# Designing an antibody against a streptococcal Type VII secretion protein

Our target is a Type VII secretion protein from Streptococcus.

Target sequence: MKIITVGIKWREQIYDLKLPTQVSFKRVKELICESFSMMNQELPSHFDLQVTNKSIVFYDDDQIADFPLGNGDQLEIVGRKK

Starting antibody Fv, with the heavy (HC) and light (LC) chains each numbered sequentially: VH: EVKLEESGGGLVQPGGSMKLSCAASGFNLLIFTADWVRQSPEKGLEWVAEIFSFFGDTAIHYAESVKGRFTVSRDDSKSSVYLQMNSLRAEDTGIYYCSGRPMEYWGQGTLVTVSA VL: QVVLTQSPGIMSASPGEKVTITCSASSSIKFFYWFQQKPGTSPKLWIYSTSRLASGVPARFRGSGSGTSYSLTISRMEAEDAATYYCQQSDDDVYTFGGGTKLEIK

Predicted complex (target, then binder):
């Protein structure tokens, strides 16, 4: 299983998180939600991930491994309108 | 409340075996990554092994110095990670920490002494 | 295997002094961290991704570096900063630590 370590930014804090890459974006969002639930942090009901200095748009069925996302990348949780 | 707690250390003779436990209270095991890190006065901090788990799949890595002698495992029903140490050597002596990554949590450590 | 060499091994600084601790790698690395440890306690992640401060780390700390040369800087030493600092690198499946730098307050 191929794993990368990324920084996840929410509000003013950055959290290092290990992500498997052979999974869908939907699964990555579930992993992020579970991680923040452990820290008692409420996330938007619908959100995207914005990758710092990269023009990447994820849809739920996208596979993370198909994108140029690697170790050390920074991602920001961005809320969106439903 | 999130907590890591190591146990199982003690005195053991060279060539002996010992099993360490790390209780991971408050962790979601689907995203839990555990590292074993040891510390001695002679070597400082030394990474030993890691286990990452994701929806039933695992990835396990070992430091070269312990490959073939140490085995990491987990028991999700007990929210615990284990380090089975075999063929112990004097240089394995140290405080063994369980640490959670990338979310930064460390246990208190458990002392392992390998001495005749 | 990458070897991390910290310098100095031990140093002292007066309150308000600028402190720089270095960490050199035997080959180029990508994932670089600093840990702080005080006696009788577990290590704490202090700086990650070379330059990003962990939660709760005072803004007087700065991390920098690339390739094989990395540093931790304290702009103005405070008594609470006295501790041992360890650098760490990680590749996909191997992690190594430096030997540590013990920082004491004068």
């Amino acid at each position: 299983m191929k794993i990368i370590t990324v920084g996840i930014k929410w509000r003013e804090q950055i959290y290092d998180l290990k992500l498997p890459t052979q999974v869908s974006f939907k699964r990555v969002k579930e992993l992020i939600c579970e991680s923040f639930s452990m820290m008692n942090q409420e996330l938007p009901s619908h959100f995207d991930l914005q990758v710092t200095n990269k023009s990447i748009v994820f849809y739920d069925d996208d596979q993370i491994a198909d994108f140029p996302l690697g170790n050390g990348d920074q991602l920001e949780i961005v809320g969106r309108k439903k | 409340e999130v907590k890591l707690e190591e146990s199982g250390g003690g005195l053991v003779q060279p060539g002996g075996s010992m099993k360490l436990s790390c209780a991971a209270s408050g962790f979601n095991l689907l995203i839990f990554t555990a590292d074993w890190v040891r510390q001695s006065p002679e070597k400082g901090l030394e990474w030993v092994a890691e286990i990452f788990s994701f929806f039933g799949d695992t990835a396990i890595h070992y430091a070269e110095s312990v490959k073939g002698r140490f085995t990491v495992s987990r028991d999700d029903s007990k929210s615990s990670v284990y380090l089975q140490m075999n063929s112990l050597r004097a240089e394995d002596t140290g405080i063994y920490y369980c640490s959670g990554r990338p979310m930064e949590y460390w246990g208190q450590g458990t002392l392992v002494t390998v001495s005749a | 295997q990458v070897v991390l060499t910290q310098s100095p091994g031990i140093m002292s600084a007066s309150p308000g002094e600028k402190v720089t601790i270095t960490c050199s790698a035997s080959s180029s690395i990508k994932f670089f961290y600093w840990f702080q440890q005080k006696p009788g306690t577990s290590p704490k992640l202090w700086i990650y991704s070379t330059s990003r401060l962990a939660s709760g780390v005072p803004a007087r700390f700065r991390g920098s570096g690339s390739g094989t040369s990395y540093s931790l800087t304290i702009s103005r030493m405070e008594a609470e900063d006295a501790a041992t600092y360890y650098c760490q690198q990680s590749d996909d499946d191997v992690y190594t630590f430096g030997g540590g730098t013990k920082l004491e307050i004068k």

Every structure and binding outcome here comes from computation, not from experiment.

## Round 1: HC R101L and P102V

We begin with R101L and P102V in HC CDR-H3, and predicted binding is improved. The starting antibody has no reliable pose, but now Leu101 rests against target Met38 and Met39, while Val102 grazes target Asp16, Leu17 and Lys18. Leucine plausibly suits those greasy methionines better than a charged arginine, though we cannot divide the credit. This becomes the parent sequence, the one we build on and compare against.

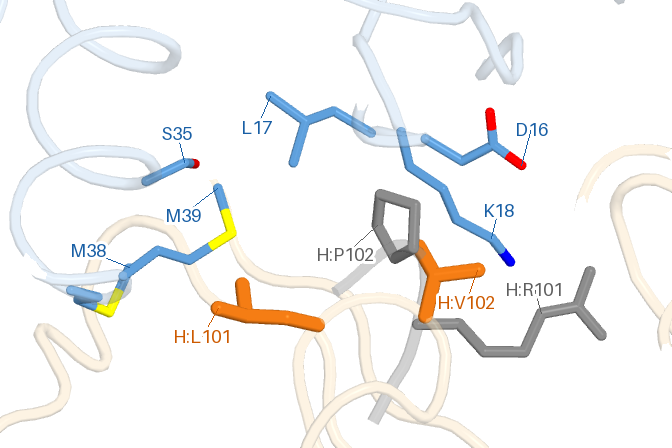
HC R101L and P102V near target Asp16, Leu17, Lys18, Met38 and Met39, with old side chains gray, new ones orange and target residues blue. Dashes in these pictures mark polar contacts in a single prediction; the text counts only contacts that most of the models share.

## Round 2: HC F52M and F55S, LC Y48S

With HC F52M, HC F55S and LC Y48S, predicted binding is essentially unchanged. HC Met52 keeps target Ile3 and Lys18 but loses Met1 and Pro20. HC Ser55 hydrogen-bonds to target Arg27, where phenylalanine had packed. LC Ser48 lets go of target Ile14, whose backbone hydrogen bond passes to LC Ser49. Gains and losses may cancel, and we keep the parent sequence.

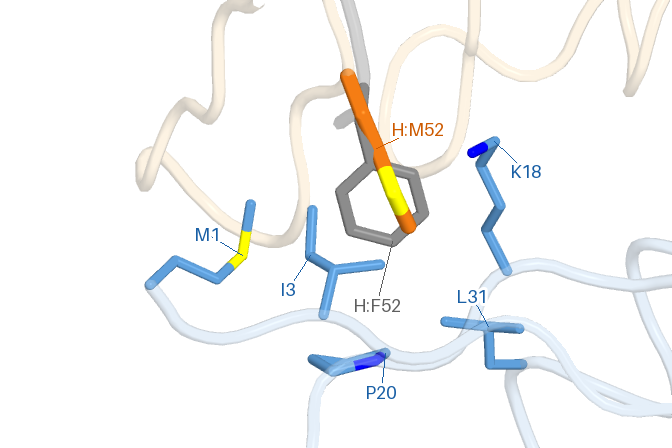
HC F52M beside target Met1, Ile3, Lys18, Pro20 and Leu31.

## Round 3: HC N28R

Next comes HC N28R, and computed binding goes down sharply. Asn28 hydrogen-bonds to target Glu34 and touches Met38. You might expect arginine to welcome a glutamate, yet no dependable pose remains. Perhaps it is too long for this spot. Asn28 stays.

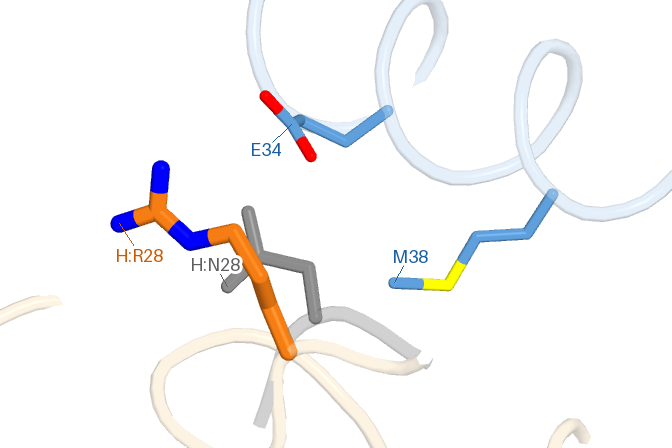
HC N28R near target Glu34 and Met38.

## Round 4: HC I31Y and D57N, LC F31Y

Combining HC I31Y, HC D57N and LC F31Y gives a far poorer predicted binder. In the parent sequence, HC Ile31 meets target Leu31 and Glu34, HC Asp57 meets target Met1, and LC Phe31 meets target Thr5, Asn71 and Gly72. The variant cannot be placed with confidence. Either tyrosine might crowd its site, but we cannot single one out, and all three substitutions are dropped.

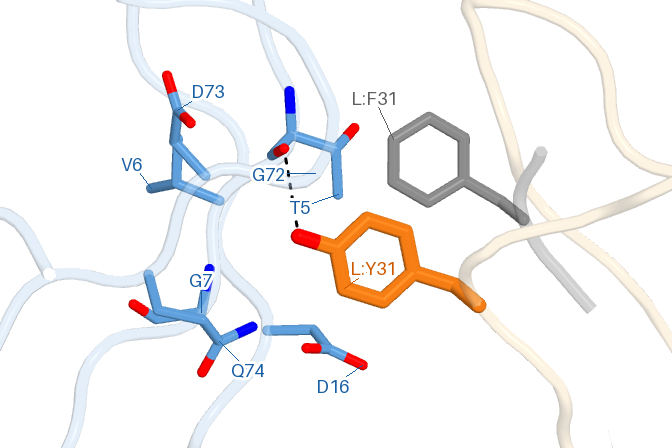
LC F31Y near target Thr5, Asp16, Gly72 and Gln74.

## Round 5: HC F54R, LC Y33H

The pair HC F54R and LC Y33H ranks much lower, with no trustworthy pose. HC Phe54 normally lies against target Pro20, Val23, Arg27 and Leu31, while LC Tyr33 only brushes target Asp16. A positive charge on that largely nonpolar patch, beside another arginine, is the likelier problem, although it is not tested alone. We keep neither.

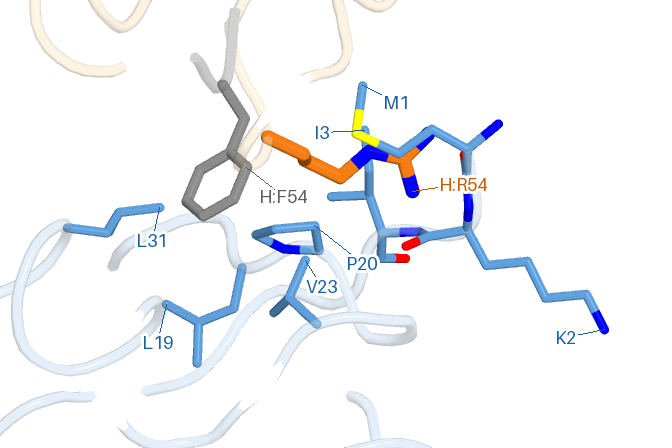
HC F54R, laid onto the parent sequence's pose, near target Pro20, Val23 and Leu31.

## Round 6: HC T58F

Under HC T58F, predicted binding is reduced. Thr58 makes only glancing contact with target Met1, and with phenylalanine the pose becomes uncertain. So faint a contact does not explain the loss. Threonine stays.

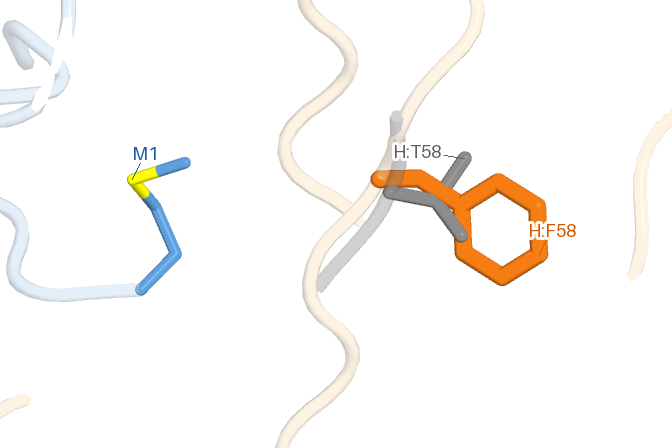
HC T58F beside target Met1.

## Round 7: LC F31L

Now we try LC F31L, and computed binding goes up. Leucine holds on to target Thr5 and Asn71 while giving up Gly72, and elsewhere HC Phe55 gains target Glu30. A smaller hydrophobic side chain may let the antibody settle more comfortably. Leu31 joins the parent sequence.

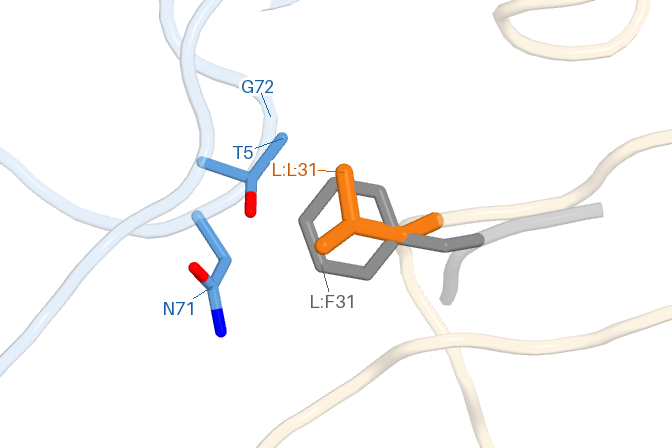
LC F31L against target Thr5, Asn71 and Gly72.

## Round 8: HC F54M, LC Y95D

HC F54M with LC Y95D is a poorer predicted binder. HC Met54 retains target Pro20 and Leu31 but loses Val23 and Arg27, suggesting that the ring covers this patch better. LC Tyr95 hydrogen-bonds to target Lys18, whereas aspartate, despite its complementary charge, finds no lasting partner. HC Glu50 also loses its packing against that lysine. Either substitution could be responsible, and both are discarded.

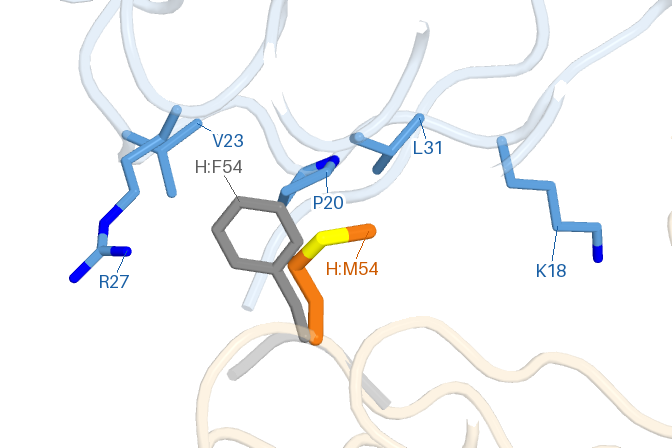
HC F54M among target Pro20, Val23, Arg27 and Leu31.

## Round 9: HC L101P

With HC L101P, predicted binding is greatly reduced. Leu101 leans on target Met39, but proline makes no stable contact, and a new one between HC Ala59 and target Met1 does not compensate. Proline probably lacks the reach and may also distort the loop. We keep leucine.

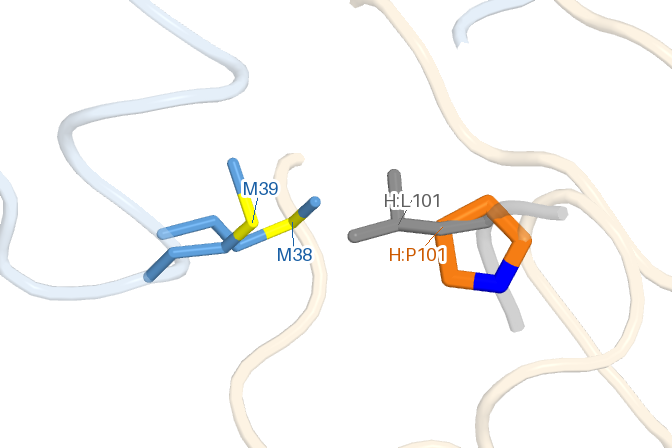
HC L101P near target Met38 and Met39.

## Round 10: HC V102G, LC L31Y

For HC V102G plus LC L31Y, computed binding goes down steeply, and the pose is no longer reliable. Glycine removes the side chain that HC Val102 now sets against target Asp16 and Leu17. Tyrosine adds bulk where LC Leu31 meets target Thr5 and Asn71. It echoes round 4, but again has company, so the cause stays open. Neither is retained.

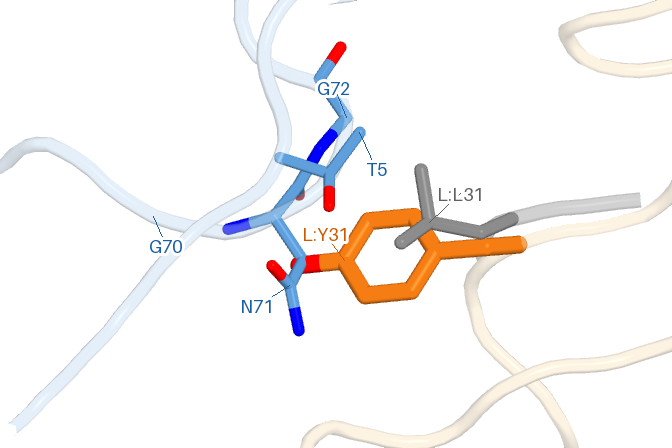
LC L31Y, laid onto the parent sequence's pose, near target Thr5, Asn71 and Gly72.

## Round 11: LC L31F and Y33L

Together, LC L31F and Y33L rank far lower, leaving no convincing pose. Restoring phenylalanine beside target Thr5 and Asn71 undoes round 7. Meanwhile Tyr33, which by now packs against target Asp16 and hydrogen-bonds to it, gives way to a side chain with no hydroxyl. Since Phe31 supported a pose earlier, losing Tyr33 probably contributes. The parent sequence stands.

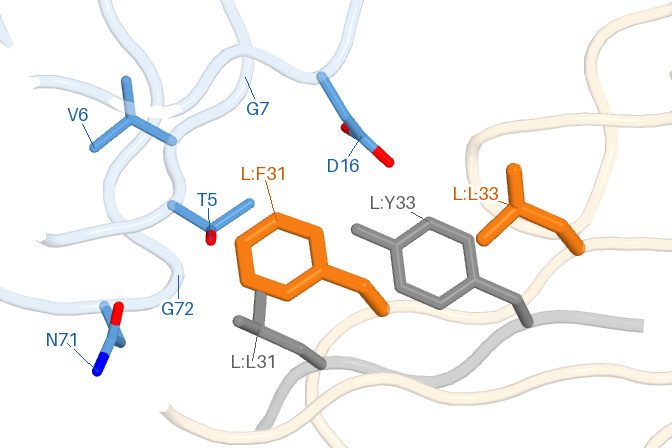
LC L31F and Y33L near target Thr5, Asp16, Asn71 and Gly72.

## Round 12: HC N28I and F52M, LC S49M

When we combine HC N28I, HC F52M and LC S49M, predicted binding is reduced. HC Ile28 forfeits the hydrogen bond to target Glu34 and just skims Met38. HC Met52 again loses target Met1 and Pro20. LC Met49 trades serine's hydrogen bond to target Asp16 for packing against Thr5, Val6, Asp16 and Gly72. The extra packing apparently cannot repay these losses, and we keep none of the three.

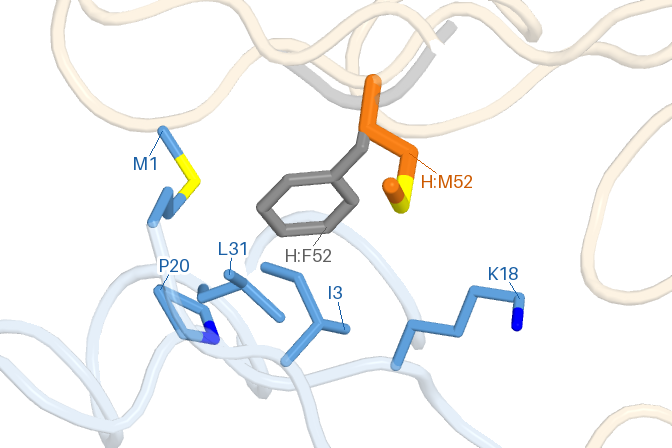
HC F52M beside target Met1, Ile3, Lys18 and Pro20.

## Round 13: HC I31V, LC D93Y and Y95L

HC I31V, LC D93Y and LC Y95L make a better predicted binder. HC Val31 keeps target Leu31 but loses Glu34 in this model. Where LC Asp93 had no regular partner, tyrosine packs against target Ile3 and hydrogen-bonds to its backbone. LC Leu95 surrenders the bond to target Lys18, while the backbone of LC Asp91 gains one to target Asn71. Tyr93 is the tempting explanation, but it is not isolated. All three enter the parent sequence.

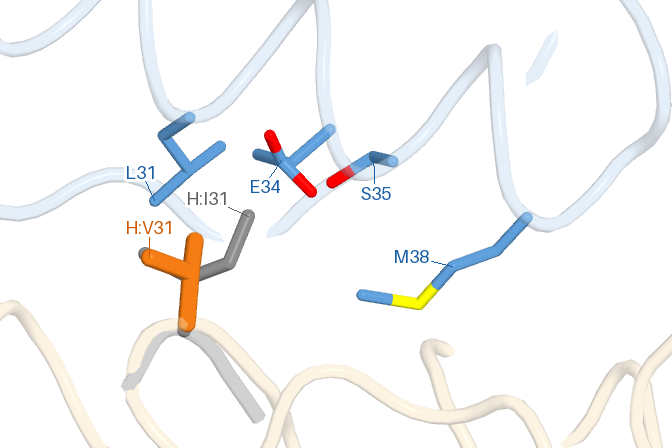
HC I31V near target Leu31, Glu34, Ser35 and Met38.

## Round 14: HC N28T

The substitution HC N28T ranks lower. Threonine preserves the hydrogen bond to target Glu34 but misses Met38, and LC Asp91 loses its bond to target Asn71. Hydrogen bonding alone seems insufficient, so asparagine's shape may matter too. Asn28 remains.

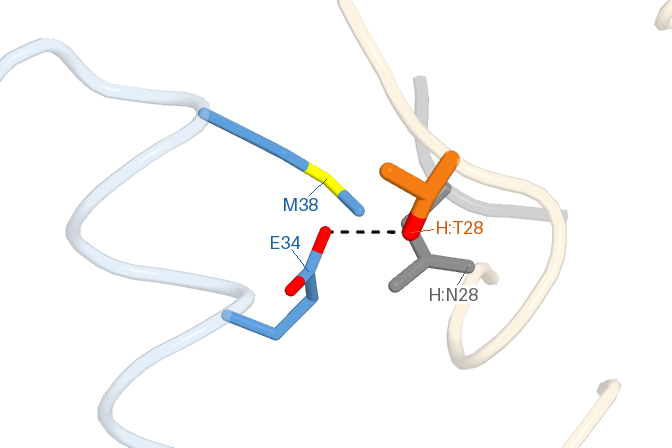
HC N28T near target Glu34 and Met38.

## Round 15: HC F52L, LC Y48W

With HC F52L and LC Y48W, computed binding goes down. HC Leu52 scarcely reaches target Ile3 and Lys18 and loses Met1 and Pro20, while HC Thr33 and Glu50 stop packing against that lysine. LC Trp48 shifts to target Tyr15 and Asp16, abandoning tyrosine's packing and backbone hydrogen bond at Ile14. Both changes plausibly cost something, and neither is kept.

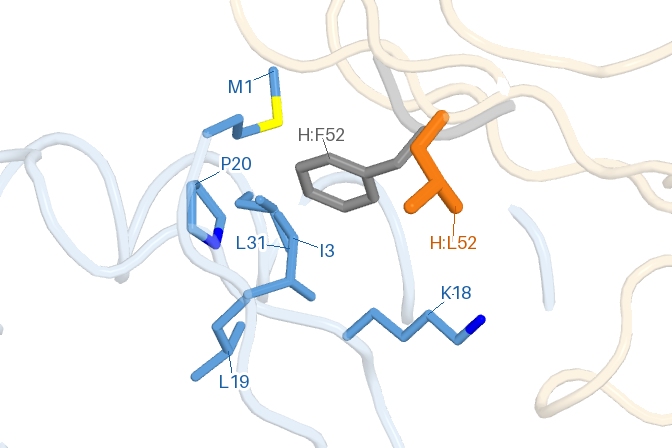
HC F52L near target Met1, Ile3, Lys18 and Pro20.

## Round 16: HC E104L

Here we make HC E104L, and predicted binding is improved. Glutamate only grazes target Tyr15, whereas leucine nestles against both Tyr15 and Met39. It likely extends the hydrophobic contact around HC Leu101 while removing an ill-suited charge. We carry it forward.

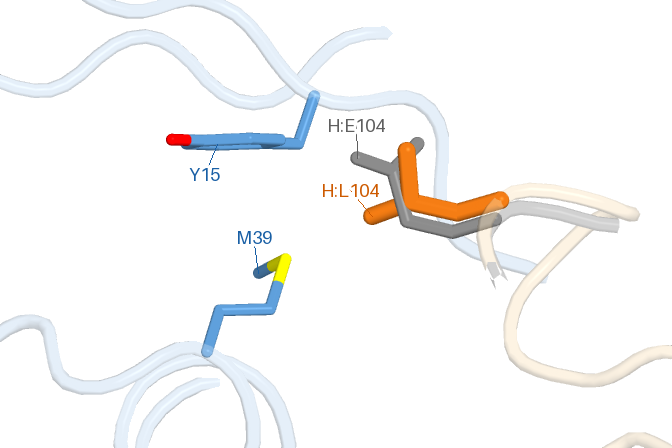
HC E104L against target Tyr15 and Met39.

## What this target wants

The round 16 design is our best overall, ranking far higher than the start, with a confidently predicted interface. It carries HC I31V, R101L, P102V and E104L, plus LC F31L, D93Y and Y95L.

Final sequence: VH: EVKLEESGGGLVQPGGSMKLSCAASGFNLLVFTADWVRQSPEKGLEWVAEIFSFFGDTAIHYAESVKGRFTVSRDDSKSSVYLQMNSLRAEDTGIYYCSGLVMLYWGQGTLVTVSA VL: QVVLTQSPGIMSASPGEKVTITCSASSSIKLFYWFQQKPGTSPKLWIYSTSRLASGVPARFRGSGSGTSYSLTISRMEAEDAATYYCQQSDDYVLTFGGGTKLEIK

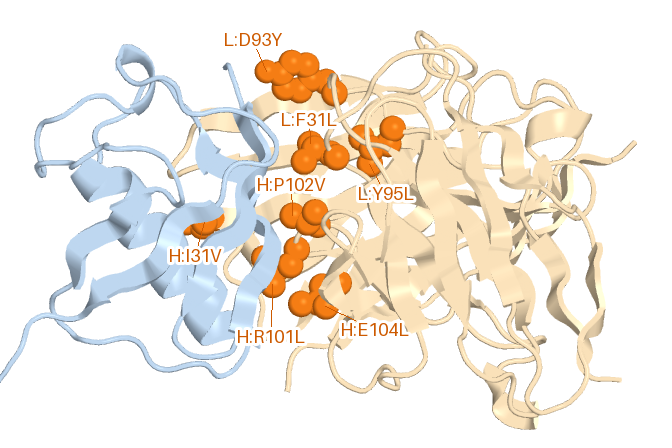
The final complex, with the target pale blue, the antibody pale orange and side chains that differ from the start as orange spheres.

So what do the predictions favor? First, aliphatic side chains in CDR-H3: HC Leu101 and Leu104 on the patch formed by target Tyr15, Met38 and Met39, with HC Val102 against target Asp16 and Leu17. Second, aromatic rings in CDR-H2: HC Phe54 over target Pro20, Val23, Arg27 and Leu31, and probably HC Phe52 across target Met1, Ile3, Lys18 and Pro20, although methionine there is tolerated in one combination. At position 31 of each chain, they lean toward modest hydrophobic residues, most clearly leucine in LC.

Around that packing sit polar partners. HC Asn28 bonds to target Glu34 and outranks every replacement tried, and HC Glu50 forms a salt bridge with target Lys18. LC Tyr33 and Ser49 bond to target Asp16, while LC Tyr48 and Tyr93 reach the target backbone at Ile14 and Ile3.

The predictions argue against arginine or threonine at HC 28, phenylalanine at HC 58 and proline at HC 101. From combined substitutions, they also caution against tyrosine at either position 31, arginine at HC 54, glycine at HC 102 and replacing LC Tyr33. Above all, they favor side chains whose size and shape fit, and an opposite charge nearby is no guarantee.